Student: The target is a heavy-metal-associated domain-containing protein from a Bacteroidota bacterium.

Target sequence: MRAYIIAALFGGTGLWAQLDTIRVKSANIVCQTCRRTIIRGLSTQKGIRHVEVNVAQKTIQVVYRPDKTNPDRIRQAIARLGYDADEVPRDPAAFERLPACCKRPEAHEVGP

Starting minibinder: GEEGEISFEEYDEFMERIIERIKEKGMDEYFESEEELEDFANEVFFWLRYVIDEELGEEYLGEFLQNFENFEKLLDEILEEYRRELEA

Here is the predicted structure of the unmutated complex.
Amino acid sequence: MRAYIIAALFGGTGLWAQLDTIRVKSANIVCQTCRRTIIRGLSTQKGIRHVEVNVAQKTIQVVYRPDKTNPDRIRQAIARLGYDADEVPRDPAAFERLPACCKRPEAHEVGP
Amino acid sequence: GEEGEISFEEYDEFMERIIERIKEKGMDEYFESEEELEDFANEVFFWLRYVIDEELGEEYLGEFLQNFENFEKLLDEILEEYRRELEA
Repeated sequence: MRAYIIAALFGGTGLWAQLDTIRVKSANIVCQTCRRTIIRGLSTQKGIRHVEVNVAQKTIQVVYRPDKTNPDRIRQAIARLGYDADEVPRDPAAFERLPACCKRPEAHEVGP
Repeated sequence: GEEGEISFEEYDEFMERIIERIKEKGMDEYFESEEELEDFANEVFFWLRYVIDEELGEEYLGEFLQNFENFEKLLDEILEEYRRELEA
């Protein structure tokens, strides 16, 4: 019923009145595979509306509905994927299950 | 999992359907790489989720995927809005 109204407003104006944003630092983001894993993992979570991952700056920006989730839940979700999330340490078992490119130390050789 | 959370399999199916539709409409020509196409598809997924959440509730994402006709209609509306923005 209201889908066409939201779609029409999408092109010119947004309806983000009840959304918050958090920016999470994650030091073990090292490659585009990490980025895709984080986007995929957060996209399945309740209340998430947008995820941006900056591999070079090792940051995750999440837009979310504060009535559906909160920063603590988001950090925990990232940690469960195997990535440090601000002060929340990554789950070691999840980290070990990541692809090899995600487990290398600092990404000083990042490239396509 | 919590109520309103979808499975990785459901997410993957959503993404596959979105990317397929983007290609069917010829909109993949706006993107230079598979990564750019996937990023665009994930943005479309978030808008689908936003609309479904407002109309039905988050617990219906998986069920909405099973309703092929409604899914494609909503997906087409979203993609046409993006086409207008890309061409404006």

Tutor: All structures and binding effects here are predictions, not measurements.

Student: What does Trp47Gln + Tyr82Phe do to the binder?

Tutor: Predicted binding is improved, and this mutant becomes the reference. In helix 2, Trp47 packs on target Phe10, whereas Gln47 hydrogen-bonds to target Arg49. The binder shifts, and its Glu43 gains a hydrogen bond to target His50. Position 82 makes no lasting contact, so Gln47 is the likelier cause.

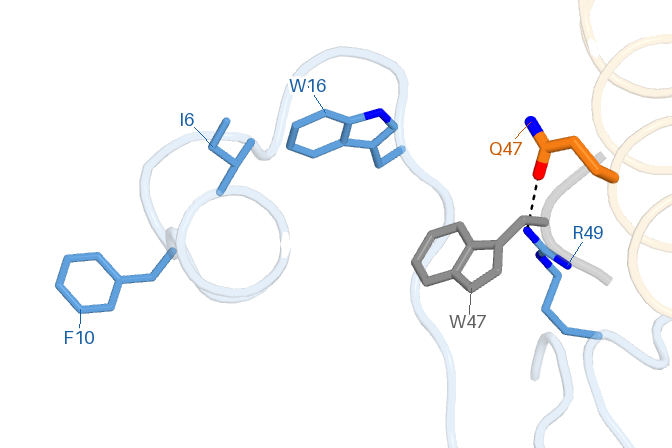
Trp47Gln near target Phe10 and Arg49, with the old side chain gray, the new one orange and target residues blue. Throughout, dashed lines are the polar contacts of just the one model drawn; the text goes by what most predictions agree on, which may be fewer bonds.

Student: And Glu3Asp + Glu5Leu, in the N-terminal loop?

Tutor: The pair is predicted to stabilize the complex and is carried forward. Glu3 only grazes target Lys46; Asp3 pairs with its backbone and forms salt bridges to target Arg73 and Arg80. Leu5 trades a hydrogen bond to target Gln45 for packing on Lys46 and backbone pairing with Thr44. Together they seem to fasten the loop down.

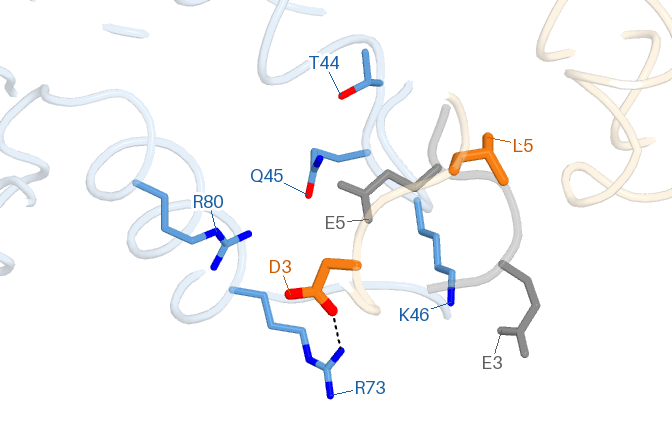
Glu3Asp + Glu5Leu near target Thr44, Lys46, Arg73 and Arg80, with the old binder laid onto the new pose.

Student: What about Glu2Asp + Phe31Asp?

Tutor: Predicted binding is essentially unchanged, so the reference stays. Both sit in loops. Position 2 loses its backbone hydrogen bond to target Lys46, while position 31, previously unengaged, gains a salt bridge to target Arg2. Helix 2 loses salt bridges too, so gains and losses may cancel.

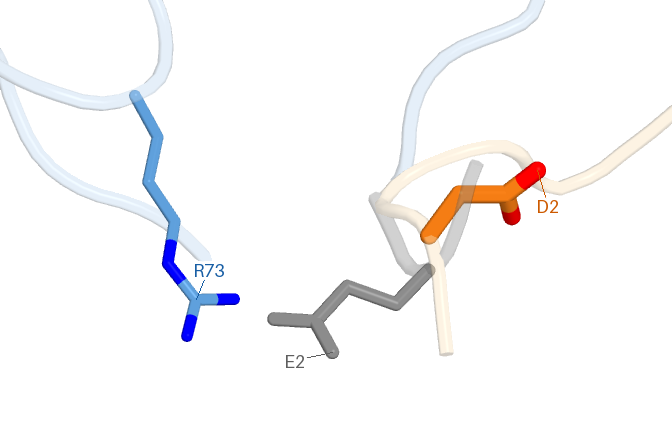
Glu2Asp, shown with target Arg73.

Student: Leu5Arg + Glu43Pro?

Tutor: Predicted binding is greatly reduced, and no reliable pose emerges. In the reference, Leu5 lies against target Lys46 and Glu43 hydrogen-bonds to target His50. Arginine could be repelled by this basic surface, and proline could disrupt helix 2, but both explanations are conjecture.

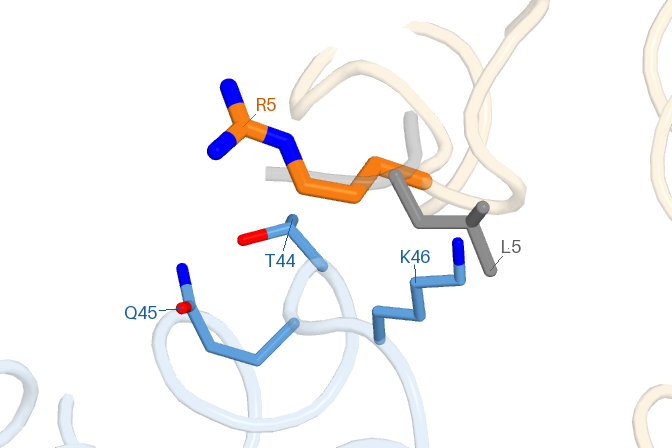
Leu5Arg beside target Thr44, Gln45 and Lys46.

Student: How does Glu2Lys + Glu38Thr fare?

Tutor: It is predicted to destabilize the complex. Lys2 loses the backbone hydrogen bond to target Lys46. In helix 2, Thr38 packs on target Arg36 where Glu38 forms a salt bridge, and the binder shifts. Both substitutions make it less negative, which may suit this arginine-rich target poorly.

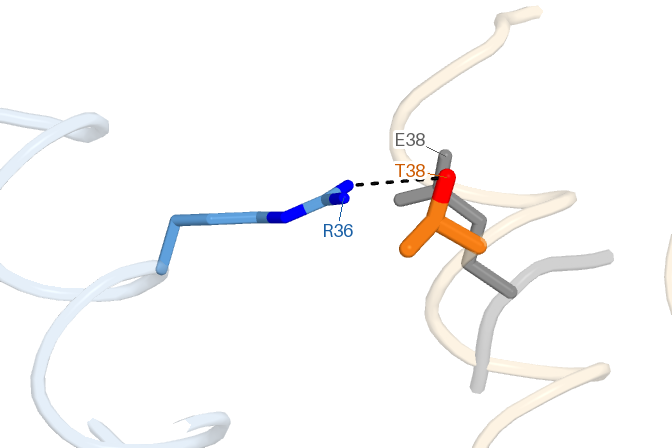
Glu38Thr beside target Arg36.

Student: What happens with Phe8Asp + Phe31Ala + Arg49Ala?

Tutor: Predicted binding is sharply reduced. Phe8, in helix 1, covers target Arg40, Gly41 and Thr44; Asp8 keeps only Arg40, albeit with a salt bridge. In helix 2, Ala49 cannot make the binder arginine's hydrogen bonds to the backbone of target Ser43 and Gln45. Position 31 is unengaged either way, so the other two are the main suspects.

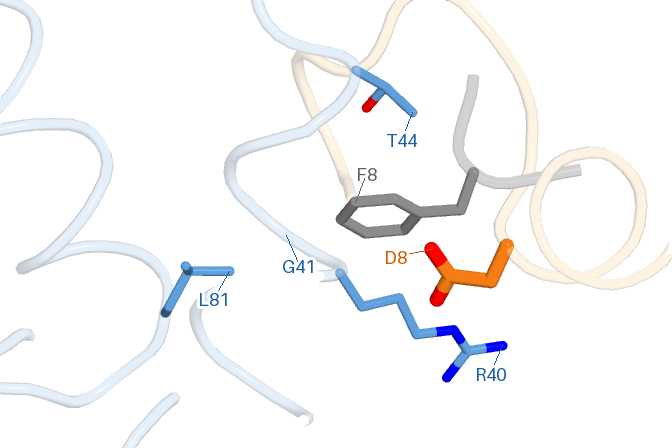
Phe8Asp near target Arg40, Gly41 and Thr44.

Student: And Asp3Gly + Ile6Val + Glu43Met?

Tutor: This mutant is predicted to destabilize the complex strongly. Gly3 keeps the backbone pairing with target Lys46 but loses the salt bridges to Arg73 and Arg80. Val6 still packs on target Thr44, without the backbone hydrogen bond, and Met43 lets go of target His50. Any of these polar losses could matter.

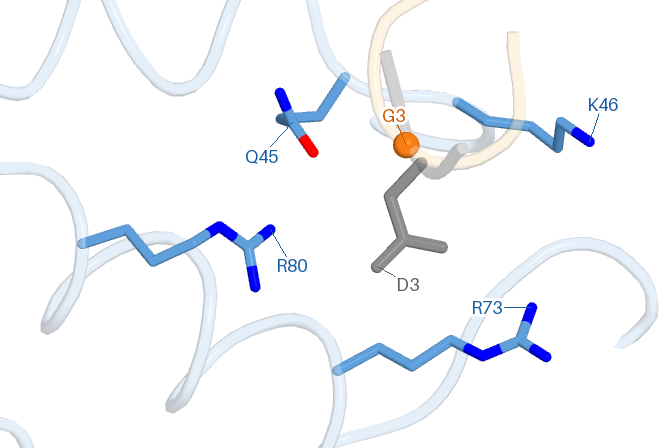
Asp3Gly near target Lys46, Arg73 and Arg80.

Student: Glu58Tyr + Leu86Val?

Tutor: Predicted binding is much reduced, with no trustworthy pose. The reference's loop residue Glu58 rests on target Lys46 and Lys68 and hydrogen-bonds to the Gly47 backbone, while Leu86 in helix 4 hardly reaches the target. Losing an acid between two lysines is the more plausible cause.

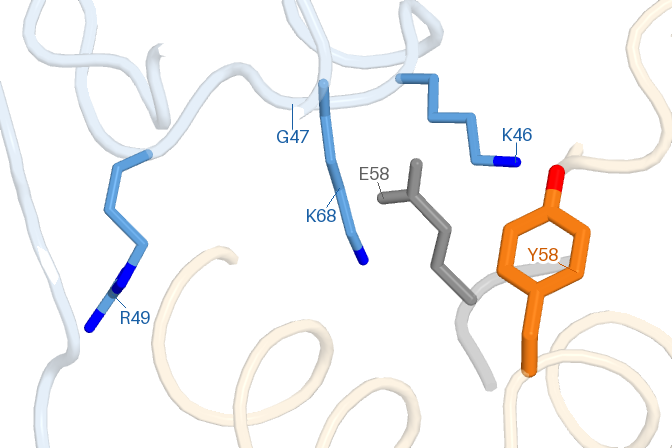
Glu58Tyr near target Lys46, Gly47 and Lys68.

Student: What of Glu34Asp + Tyr50Ala, both in helix 2?

Tutor: Predicted binding is improved, giving a new reference. Position 34 has no stable contact, and position 50 only brushes target Arg49, before and after. The binder shifts, its Phe46 packing on target Val51 and its Arg49 on target Ile48. Removing the bulky tyrosine may let it settle, though the substituted residues' own contacts don't explain the gain.

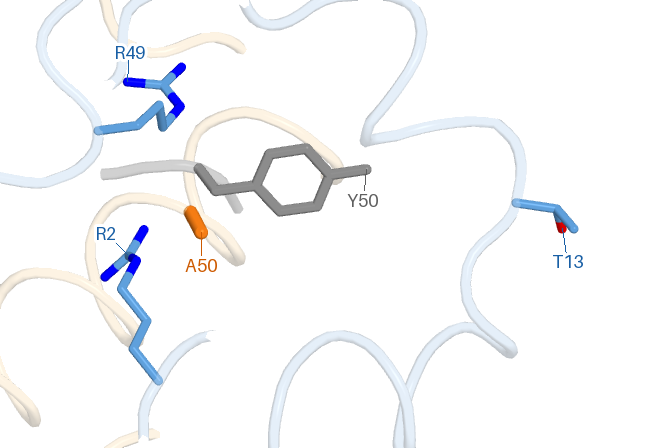
Tyr50Ala near target Arg2, Thr13 and Arg49.

Student: Gly1Ser + Glu35Asp?

Tutor: There is no clear change in predicted binding, and the reference stands. The N-terminal serine merely skims target Arg80. In helix 2, either acid at position 35 forms a salt bridge to target Arg36, so the shorter one appears adequate.

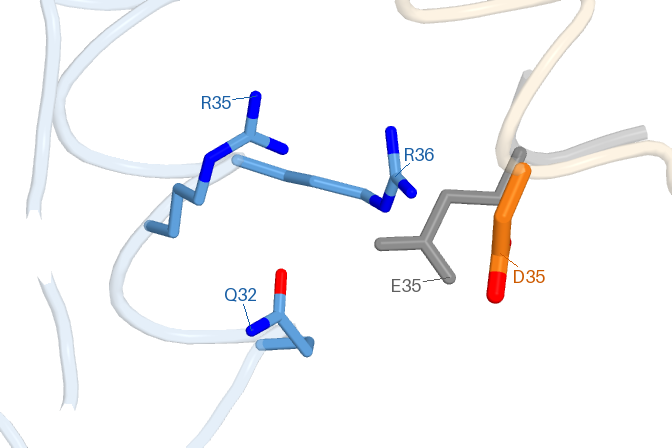
Glu35Asp near target Gln32, Arg35 and Arg36.

Student: How about Glu38Asp + Glu43Arg?

Tutor: Here predicted binding is reduced. Both acids at position 38 make only slight contact with target Arg36. Arg43 loses the glutamate's hydrogen bond and packing with target His50, and adds positive charge facing a basic target, so it is probably the costlier substitution.

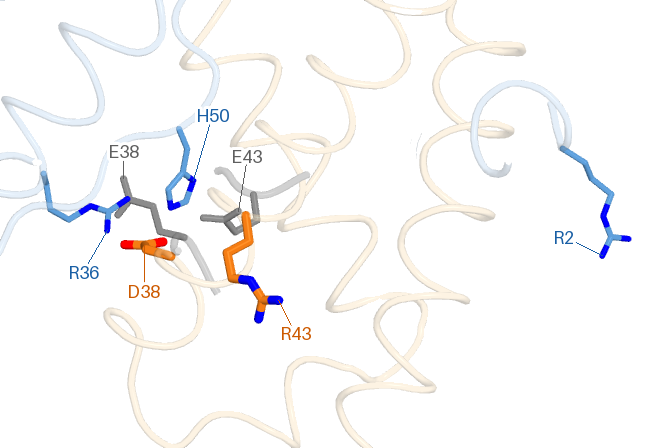
Glu38Asp + Glu43Arg with target Arg2, Arg36 and His50.

Student: And Phe8Ala + Phe46Gly?

Tutor: They are predicted to destabilize the complex. Ala8 scarcely reaches target Arg40 and Thr44. Phe46, in helix 2, spreads across target Ser43, Arg49, His50 and Val51, and glycine gives up nearly all of that. The binder shifts, and lost packing is the likely cause, although glycine may also loosen the helix.

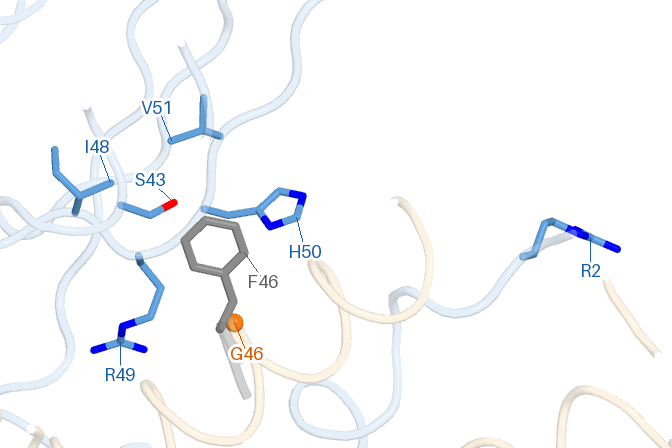
Phe46Gly near target Ser43, Arg49, His50 and Val51.

Student: What does Gly4Gln + Phe8Leu + Glu38Phe do?

Tutor: It is predicted to stabilize the complex and takes over as the reference. Loop position 4 stays peripheral, and Leu8 retains packing on target Arg40 alone. Phe38 packs on target Arg36 and Ile39, where the glutamate hardly makes contact, and binder Asn42 and Phe45 engage target Ser43. A ring against isoleucine and the arginine's nonpolar stem could explain the gain, but no mutant isolates it.

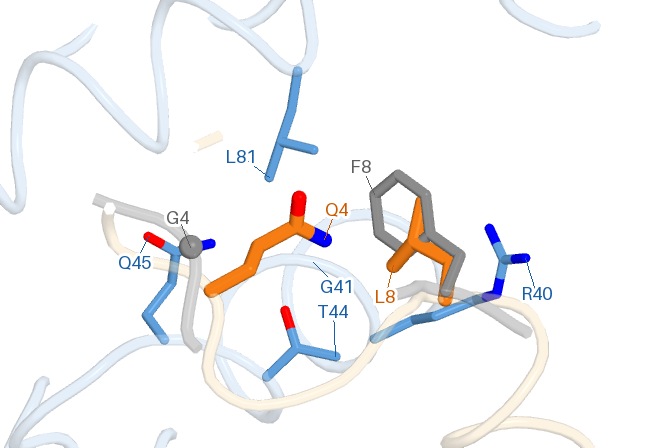
Gly4Gln + Phe8Leu near target Arg40, Thr44 and Gln45.

Student: Phe46Gln + Val51Met + Glu81Gln?

Tutor: Predicted binding is reduced. Gln46 hydrogen-bonds to target Ser43 and touches Arg49, but abandons the ring's packing on Ile48, His50 and Val51. In helix 2, Met51 newly reaches target Ile6 and Phe10, while position 81 in helix 4 loses a faint contact. The new interactions apparently cannot replace the broad aromatic surface.

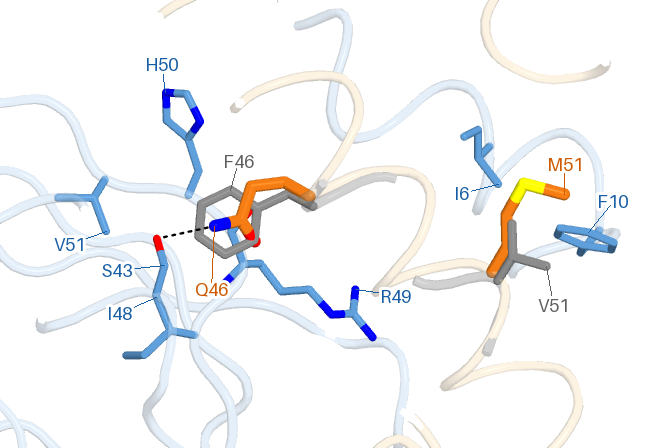
Phe46Gln + Val51Met near target Ile6, Phe10, Ser43 and His50.

Student: What about Leu8Trp + Arg84His?

Tutor: This pair is predicted to destabilize the complex. Trp8 adds target Thr44 and Leu81 to the leucine's contact with Arg40, and position 84 in helix 4 stays off the interface. Binder Leu5 loses its packing on target Gln45, but the contacts offer no clear explanation.

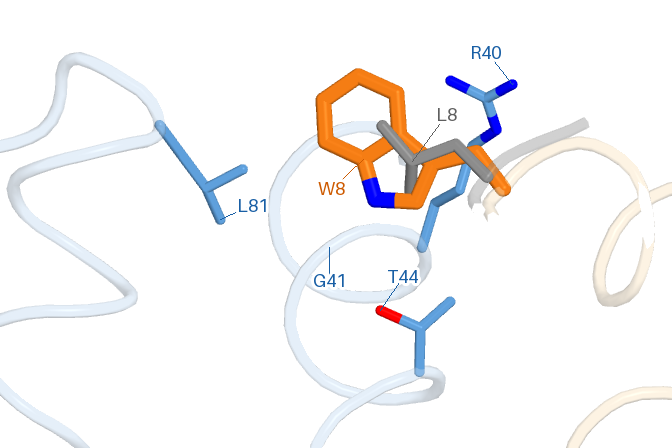
Leu8Trp near target Arg40, Thr44 and Leu81.

Student: And Asp3Ser + Gln4Met?

Tutor: Predicted binding is reduced. Ser3 keeps the backbone pairing with target Lys46 and hydrogen-bonds to Gln45, but loses the salt bridge to Arg73. Met4, like glutamine, only skims the surface. As with Asp3Gly, the missing charge seems important.

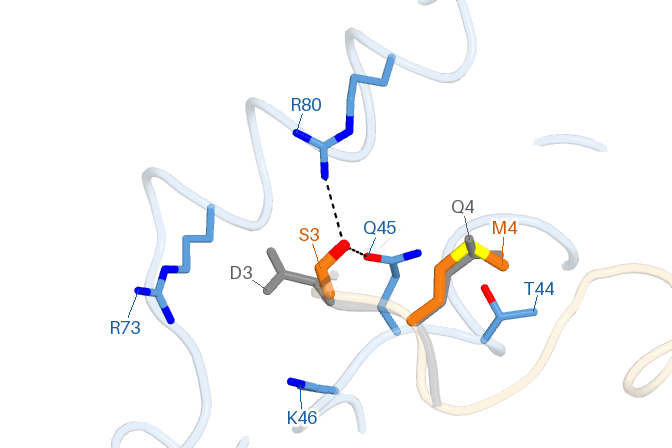
Asp3Ser + Gln4Met near target Gln45, Lys46 and Arg73.

Student: Which design is best overall?

Tutor: The one carrying Glu3Asp + Gly4Gln + Glu5Leu + Phe8Leu + Glu34Asp + Glu38Phe + Trp47Gln + Tyr50Ala + Tyr82Phe. Its predicted binding is greatly improved over the start, and its interface is modelled with confidence.

Its sequence: GEDQLISLEEYDEFMERIIERIKEKGMDEYFESDEELFDFANEVFFQLRAVIDEELGEEYLGEFLQNFENFEKLLDEILEEFRRELEA

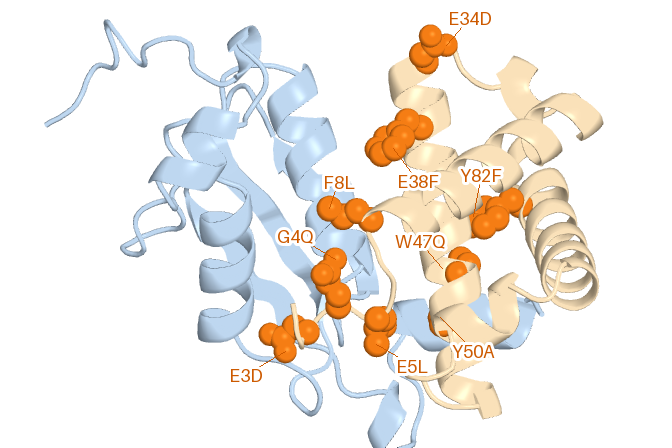
The whole final complex, with the target pale blue, the binder pale orange and side chains that differ from the start as orange spheres.

Student: So what does this target want from a binder?

Tutor: The predictions favor nonpolar packing and backbone hydrogen bonds, surrounded by acids that meet the target's arginines and lysines. The binder's N-terminal loop pairs with the backbone of target Thr44 and Lys46, helped by Leu5 and by Asp3 reaching target Arg73. Position 8 suits a leucine against target Arg40. Helix 2 favors Phe38 on target Arg36 and Ile39, Phe46 across target Ile48 to Val51, and Arg49 bonding to the target's backbone. Binder Glu43 and Glu58 are worth keeping, while position 50 can be small.

They disfavor removing the acids at binder positions 3, 43 and 58, adding positive charge, stripping the ring from position 46, and placing alanine, aspartate or tryptophan at position 8. Since every mutant combines substitutions, each of these preferences remains an inference.